Scientist: The target is a prevent-host-death family protein from Actinocrispum wychmicini, with this sequence: MEPMPPMVSGRNPVADYLETIATTTIPVLIDRIRQGDATRELYREGRAVLLTAEAMLWLDELDMQEPGSV

The starting design is a 91-residue minibinder: LSPLSPLVIRLAKIGRALRIAVDNKASAETIDALAKKLKEAVKRAKKDPKVMEQLEELLARQIEYHKKNGGGKGYPKAVRKNLKKIMGLDD

Predicted structure:
């Protein structure tokens, strides 16, 4: 049963997560860097979000392995 | 995995470049340029049903990995927590 339109925003958690990164998470970090107020914790939080995106996209572990990985 | 759309590959490459820039504490201008590229690529992806389907398949594979490998063992704690929320495994 599908009463909703097929192109409803928010149906794809990966796309929504990437959008949040680009529109909210990273812009907050950018603003803090420009103010000279980016803490180590803020960088770490941004890194964690981006690593989560890499995990969802699997490129780090499956299809695009680099020769001589770490 | 079936062959990925170039746009999915682009999303992954931009995401990794952005993570590397953050790791290296690159300039705000460098990080901003990458974030804008990511925003544009996501906007295009949301309009492409094949890309959206591939993103769903990748998430489904992550869910299977999570089930087989002790709930995401091997990922940093913060990443595991984020993945569980996205996969619907944590309220």
């Amino acid at each position: 049963m599908e009463p909703m339109p097929p192109m409803v925003s928010g149906r794809n958690p990966v796309a929504d997560y990437l959008e949040t990164i680009a529109t909210t998470t990273i812009p907050v970090l950018i603003d803090r860097i420009r103010q000279g107020d980016a803490t180590r914790e803020l960088y770490r939080e941004g890194r964690a979000v981006l690593l989560t995106a890499e995990a969802m996209l699997w490129l780090d572990e499956l299809d695009m392995q680099e020769p001589g990985s770490v | 995995l079936s062959p990925l759309s170039p746009l999915v590959i682009r999303l992954a490459k931009i995401g990794r470049a952005l993570r590397i820039a953050v790791d290296n504490k690159a300039s705000a201008e460098t990080i901003d340029a990458l974030a804008k590229k990511l925003k544009e690529a996501v906007k295009r992806a949301k309009k492409d049903p094949k890309v959206m389907e591939q993103l769903e398949e990748l998430l489904a594979r992550q869910i299977e990995y999570h089930k087989k490998n002790g709930g995401g063992k091997g990922y940093p704690k913060a990443v595991r927590k984020n993945l569980k929320k996205i996969m619907g495994l944590d309220d």

Where do they meet?

Colleague: The binder's four helices cover a mostly helical, hydrophobic target surface, including Leu18, Ile26, Ile30, Leu50, Met56 and the loop residue Trp58. Charged target residues, among them Asp16, Glu19, Arg47 and Glu54, offer salt bridges. All structures and effects on binding here are computed, with none measured in a laboratory.

Scientist: Taking that design as the baseline, what do L1A and I9K do?

Colleague: They are predicted to be neutral, so the baseline stays. Binder Leu1 only grazes target Leu62, leaving alanine little to lose. In helix 1, Ile9 has no steady contact, and lysine merely brushes target Leu59 and Glu61. Both positions appear peripheral.

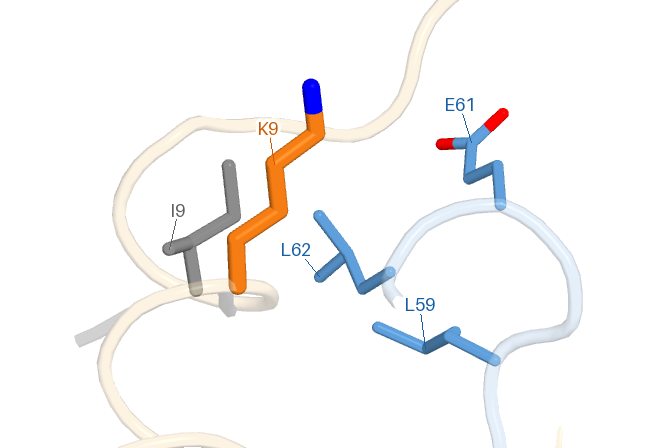
I9K beside target Leu59, Glu61 and Leu62, with the old side chain gray, the new one orange and target residues blue. Here and below, any dashes link polar atoms that lie close in one sampled model; the text goes by what most predictions agree on, which may be fewer bonds.

Scientist: What about L11F with L59K?

Colleague: Predicted binding is weaker. Binder Phe11 keeps leucine's contact with target Leu18 and adds Leu57. In helix 3, however, binder Leu59 rests on target Pro13, Val14 and Met56, while lysine retains only Pro13. A charge probably suits that nonpolar patch poorly, though either mutation could contribute.

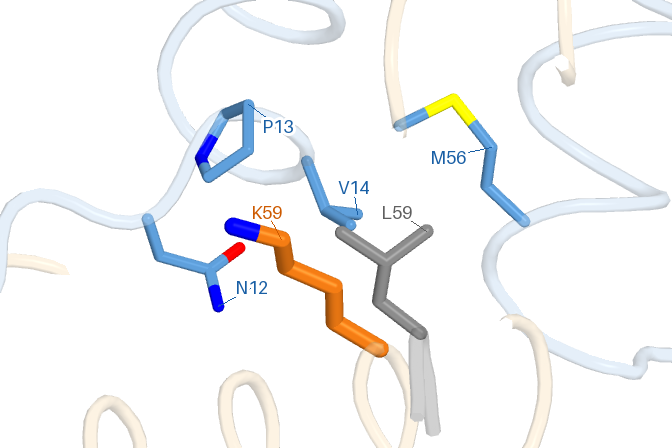
L59K with target Asn12, Pro13, Val14 and Met56.

Scientist: And R16Y with M52H?

Colleague: The modelled interaction is essentially unchanged, and the baseline stands. Binder Tyr16 gives up arginine's salt bridge to target Asp60. In helix 3, His52 loses methionine's contact with target Ala15 but hydrogen-bonds to the backbone of Gly10 and Arg11. Loss and gain may cancel.

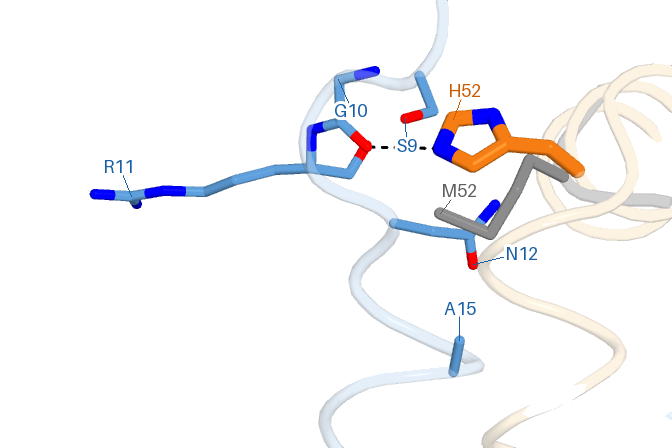
M52H with target Ser9, Gly10, Arg11, Asn12 and Ala15.

Scientist: How does a candidate with L18W and A35L fare?

Colleague: It is far inferior by the score. Binder Trp18 adds target Ile21 and Ala22 to leucine's partners, Ile26 and Leu50. In helix 2, Leu35 reaches beyond target Ile26 to Ala22, Pro27 and Ile30. Yet binder Leu11 and Leu38 each lose a contact. Two larger side chains around the same target residues may crowd the interface.

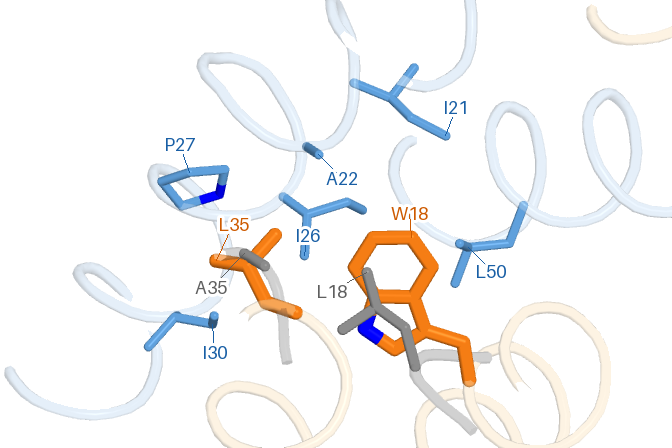
L18W and A35L with target Ile21, Ala22, Ile26, Pro27, Ile30 and Leu50.

Scientist: What happens with K46R and L83K?

Colleague: The modelled interaction gets stronger, and this candidate becomes the baseline. In helix 2, binder Arg46 keeps lysine's salt bridges to target Asp16 and Glu19 and adds a hydrogen bond to the backbone of Ala15. Arginine's broad guanidinium group can serve several acceptors at once. In helix 4, Lys83 lies against target Ala55 and Met56, where leucine met Thr52 and Ala55. Either mutation, or both, could account for the gain.

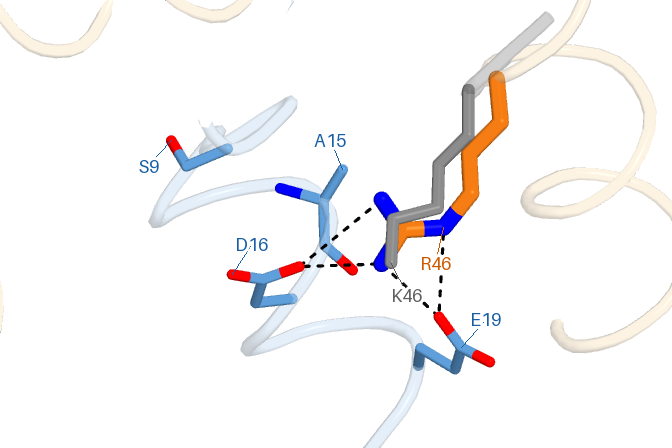
K46R with target Ser9, Ala15, Asp16 and Glu19.

Scientist: On that baseline, what do I31L and K73E do?

Colleague: They are predicted to be beneficial, so both carry forward too. In helix 2, binder Leu31 keeps isoleucine's contact with target Ile30 and adds Leu29, perhaps because its different branching fits better. Binder loop position 73 has no steady contact with either side chain. Meanwhile, binder Val22 loses target Leu29 and Asp32 loses its salt bridge to target Arg34, so contacts explain the gain only partly.

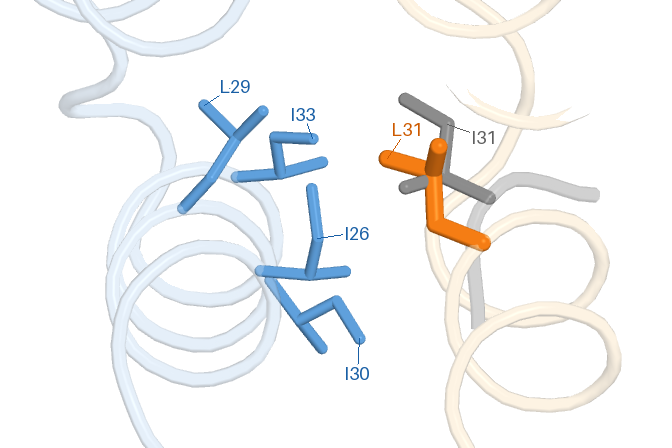
I31L with target Ile26, Leu29, Ile30 and Ile33.

Scientist: What about R19F with Y75M?

Colleague: Predicted binding is much weaker. In helix 1, binder Arg19 lies along target Arg47, Leu50 and Leu51 and forms a salt bridge with Glu54. Phenylalanine keeps the packing and removes the like charge near Arg47, but cannot form the bridge. In the binder's loop, Met75 hardly reaches target Ala55, on which tyrosine rests. Both losses may matter.

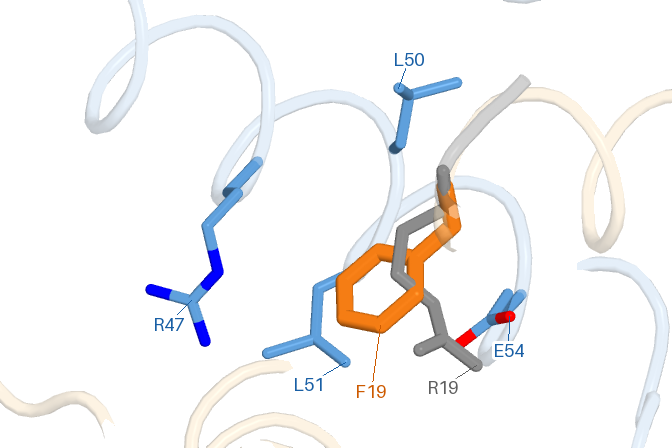
R19F with target Arg47, Leu50, Leu51 and Glu54.

Scientist: And R19M with K83Q?

Colleague: That pair is predicted to be deleterious. Binder Met19 holds only target Leu50 and Leu51, again without the Glu54 bridge. Gln83 keeps lysine's contacts with target Ala55 and Met56, which makes position 19 the likelier cause, although position 83 also loses its charge.

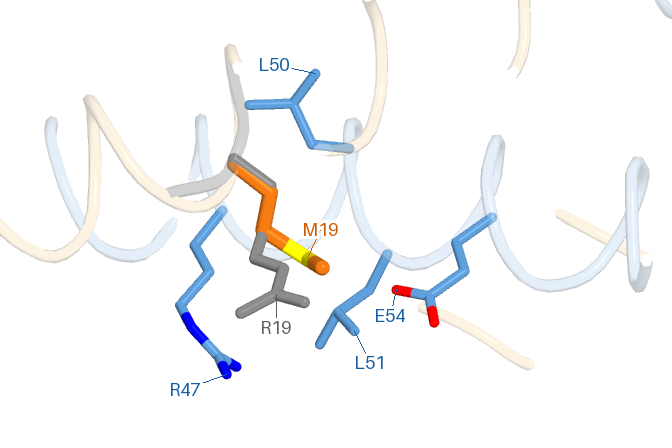
R19M with target Arg47, Leu50, Leu51 and Glu54.

Scientist: How do A28V and Q62H compare with the baseline?

Colleague: The modelled interaction gets weaker. In helix 2, binder Val28 adds target Ile30 and Ile33 to alanine's contact with Arg34, while nearby binder Leu31 and Asp32 lose contacts. In helix 3, His62 still meets target Met56 and Trp58 but lacks glutamine's hydrogen bond to the Ala55 backbone. The extra packing may not repay those losses.

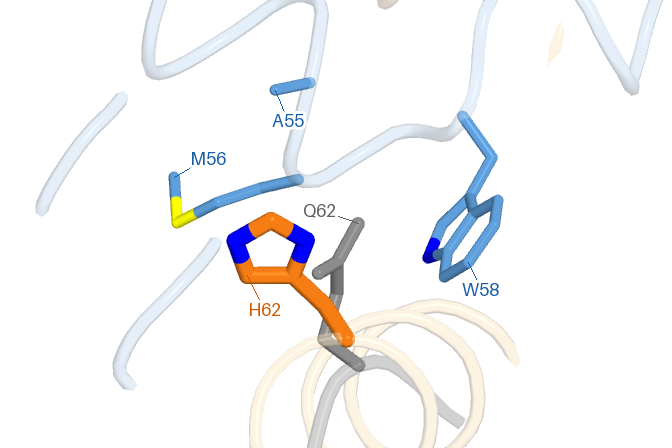
Q62H with target Ala55, Met56 and Trp58.

Scientist: What comes of A12I with K83R?

Colleague: This candidate is inferior by the score. Binder Ala12, in helix 1, touches target Leu57, and Lys83 touches target Ala55 and Met56. Neither replacement keeps a steady contact. The bulkier groups may not fit, and positive charge alone seems insufficient to preserve the packing at position 83.

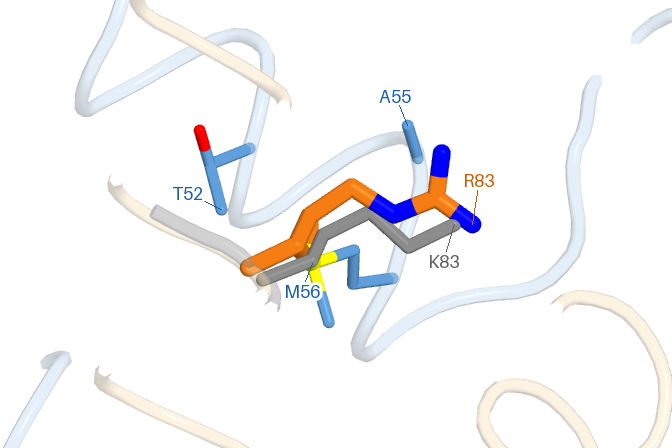
K83R with target Thr52, Ala55 and Met56.

Scientist: What about K25R together with L59K?

Colleague: The modelled interaction gets much weaker. In the binder's loop, Arg25 lies against target Tyr43 just as lysine does. Binder Lys59 keeps target Pro13 but loses Val14, and binder Val79 and Lys83 shed contacts too. Both candidates with L59K suffer, suggesting a need for a hydrophobic side chain there, though neither isolates it.

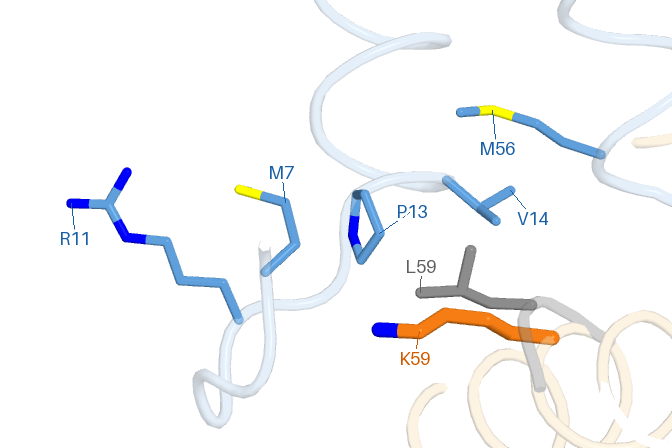
L59K with target Met7, Arg11, Pro13, Val14 and Met56.

Scientist: And R19K with D23E?

Colleague: Predicted binding is weaker, although both charges are conserved. Binder Lys19 still bridges to target Glu54 but no longer lies against Arg47. Also in helix 1, Glu23 keeps aspartate's bridge to that target arginine and adds packing. Farther off, binder Gln62 swaps its hydrogen bond from target Ala55 to Trp58. Side-chain shape probably matters alongside charge.

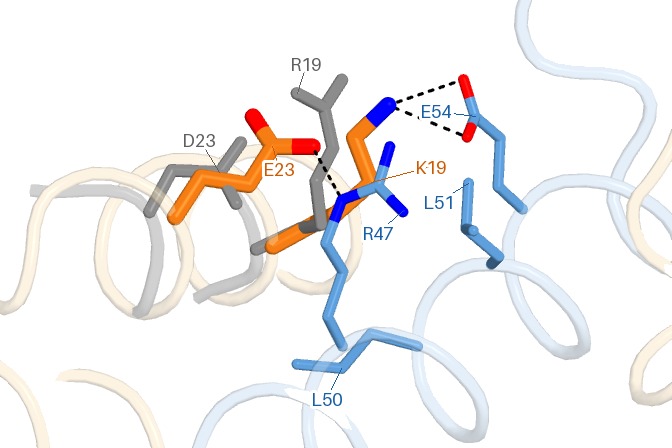
R19K and D23E with target Arg47, Leu50, Leu51 and Glu54.

Scientist: What do K25G and Q62E do?

Colleague: They are predicted to be deleterious. Binder Gly25 has no side chain to replace lysine's against target Tyr43. Binder Glu62 keeps only target Met56, losing Trp58 and the hydrogen bond to Ala55. Unlike glutamine's amide, a charged carboxylate cannot donate to a backbone carbonyl, which may explain part of the decline.

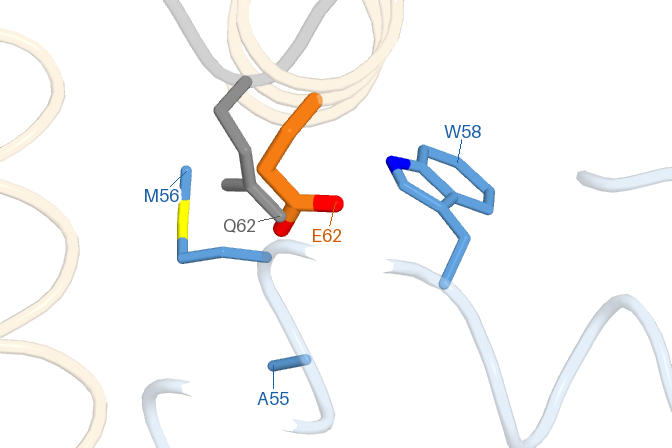
Q62E with target Ala55, Met56 and Trp58.

Scientist: How about K13D with A28L?

Colleague: By the score, that candidate is inferior. Binder position 13, in helix 1, has no steady contact before or after. Like valine, Leu28 adds target Ile30 and Ile33, but binder Arg16 and Arg19 lose packing. Bulk at position 28 may shift the fit, or the charge reversal may act indirectly; the contacts don't settle it.

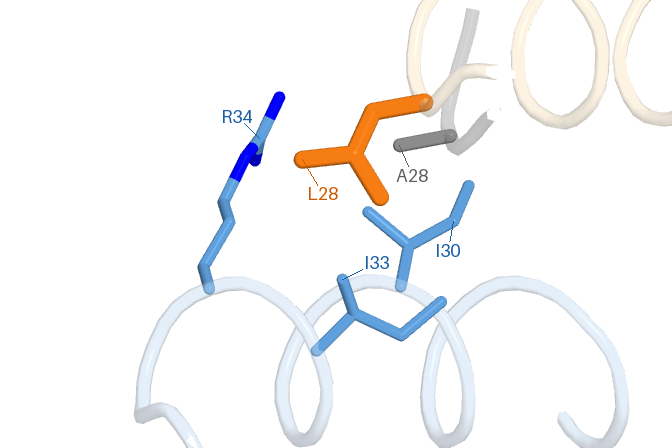
A28L with target Ile30, Ile33 and Arg34.

Scientist: What happens with S2A and N82Y?

Colleague: The modelled interaction gets weaker. Near the binder's N-terminus, Ala2 loses only serine's faint contact with target Gln65. In helix 4, Tyr82 reaches target Tyr17 and still touches Thr52, but forfeits asparagine's hydrogen bond to it. Binder Gln62, Tyr75 and Val79 also lose contacts, so the ring may unsettle its surroundings.

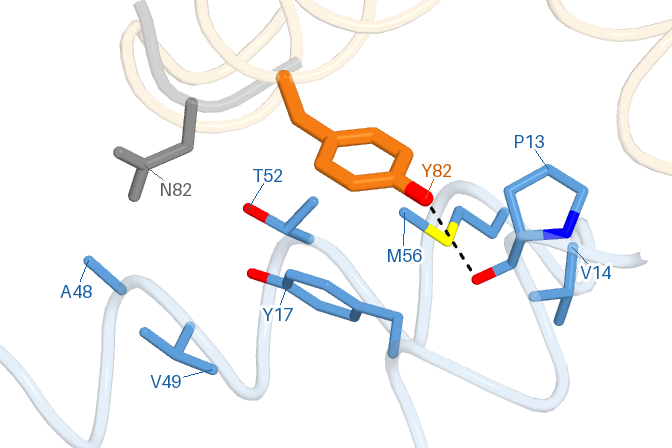
N82Y with target Pro13, Val14, Tyr17, Ala48, Val49, Thr52 and Met56.

Scientist: And L31N with R46E?

Colleague: Predicted binding is far weaker. The candidate has no reliable placement on the target, so its contacts are unknown. In the baseline's arrangement, binder Glu46 would face target Asp16 and Glu19 with a like charge, and polar Asn31 would replace leucine against target Leu29 and Ile30. Either mismatch could be damaging.

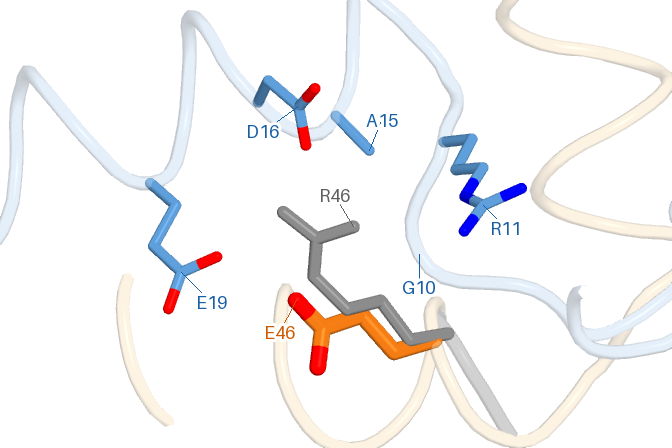
R46E laid onto the baseline's pose, with target Gly10, Arg11, Ala15, Asp16 and Glu19.

Scientist: What about E56D with L58G?

Colleague: The pair is predicted to be deleterious. In helix 3, binder Asp56 turns glutamate's passing contact with target Asn12 into a hydrogen bond. But Gly58 gives up leucine's packing on target Leu57 and Trp58, plus a backbone hydrogen bond to Trp58. Binder Gln62 and Tyr65 lose that tryptophan as well. Glycine probably leaves a gap and may loosen the helix.

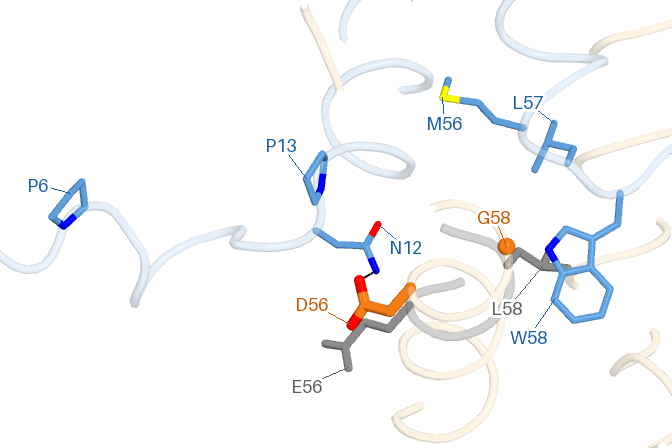
L58G and E56D with target Pro6, Asn12, Pro13, Met56, Leu57 and Trp58.

Scientist: Which design comes out best overall?

Colleague: The one carrying I31L, K46R, K73E and L83K. Its predicted binding is stronger than the starting design's, and its interface is modelled with confidence. Its sequence is: LSPLSPLVIRLAKIGRALRIAVDNKASAETLDALAKKLKEAVKRARKDPKVMEQLEELLARQIEYHKKNGGGEGYPKAVRKNKKKIMGLDD

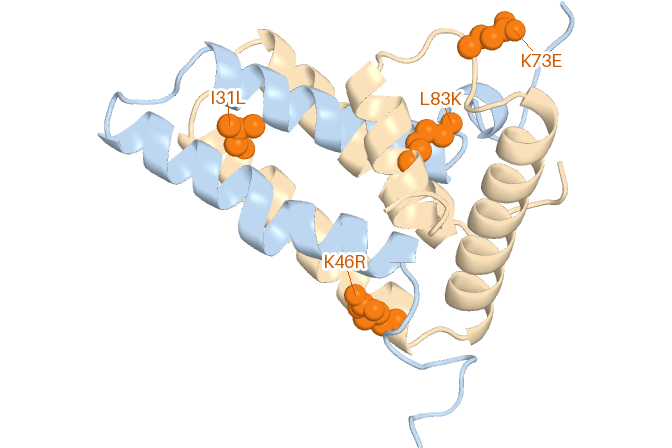
The final complex, with the target pale blue, the binder pale orange and side chains that differ from the start as orange spheres.

Scientist: So what does this target want from a binder?

Colleague: With the caution that all mutations come in pairs, the predictions favor closely fitted hydrophobic side chains: binder Leu18 against target Ile26 and Leu50, Leu31 against Leu29 and Ile30, Leu58 against Leu57 and Trp58, and Leu59 against Pro13 and Val14. They favor complementary charges too, with binder Arg46 facing target Asp16 and Glu19, Arg19 facing Glu54, and Asp23 facing Arg47. Amides suit binder positions 62 and 82, hydrogen-bonding to target Ala55 and Thr52, while binder Lys25, Tyr75 and Lys83 supply further packing.

The predictions argue against added bulk at binder positions 12, 18, 28, 35 and 82, even where it brings new contacts. They also disfavor lysine at 59, an acid at 46 or 62, glycine at 25 or 58, and replacing Arg19.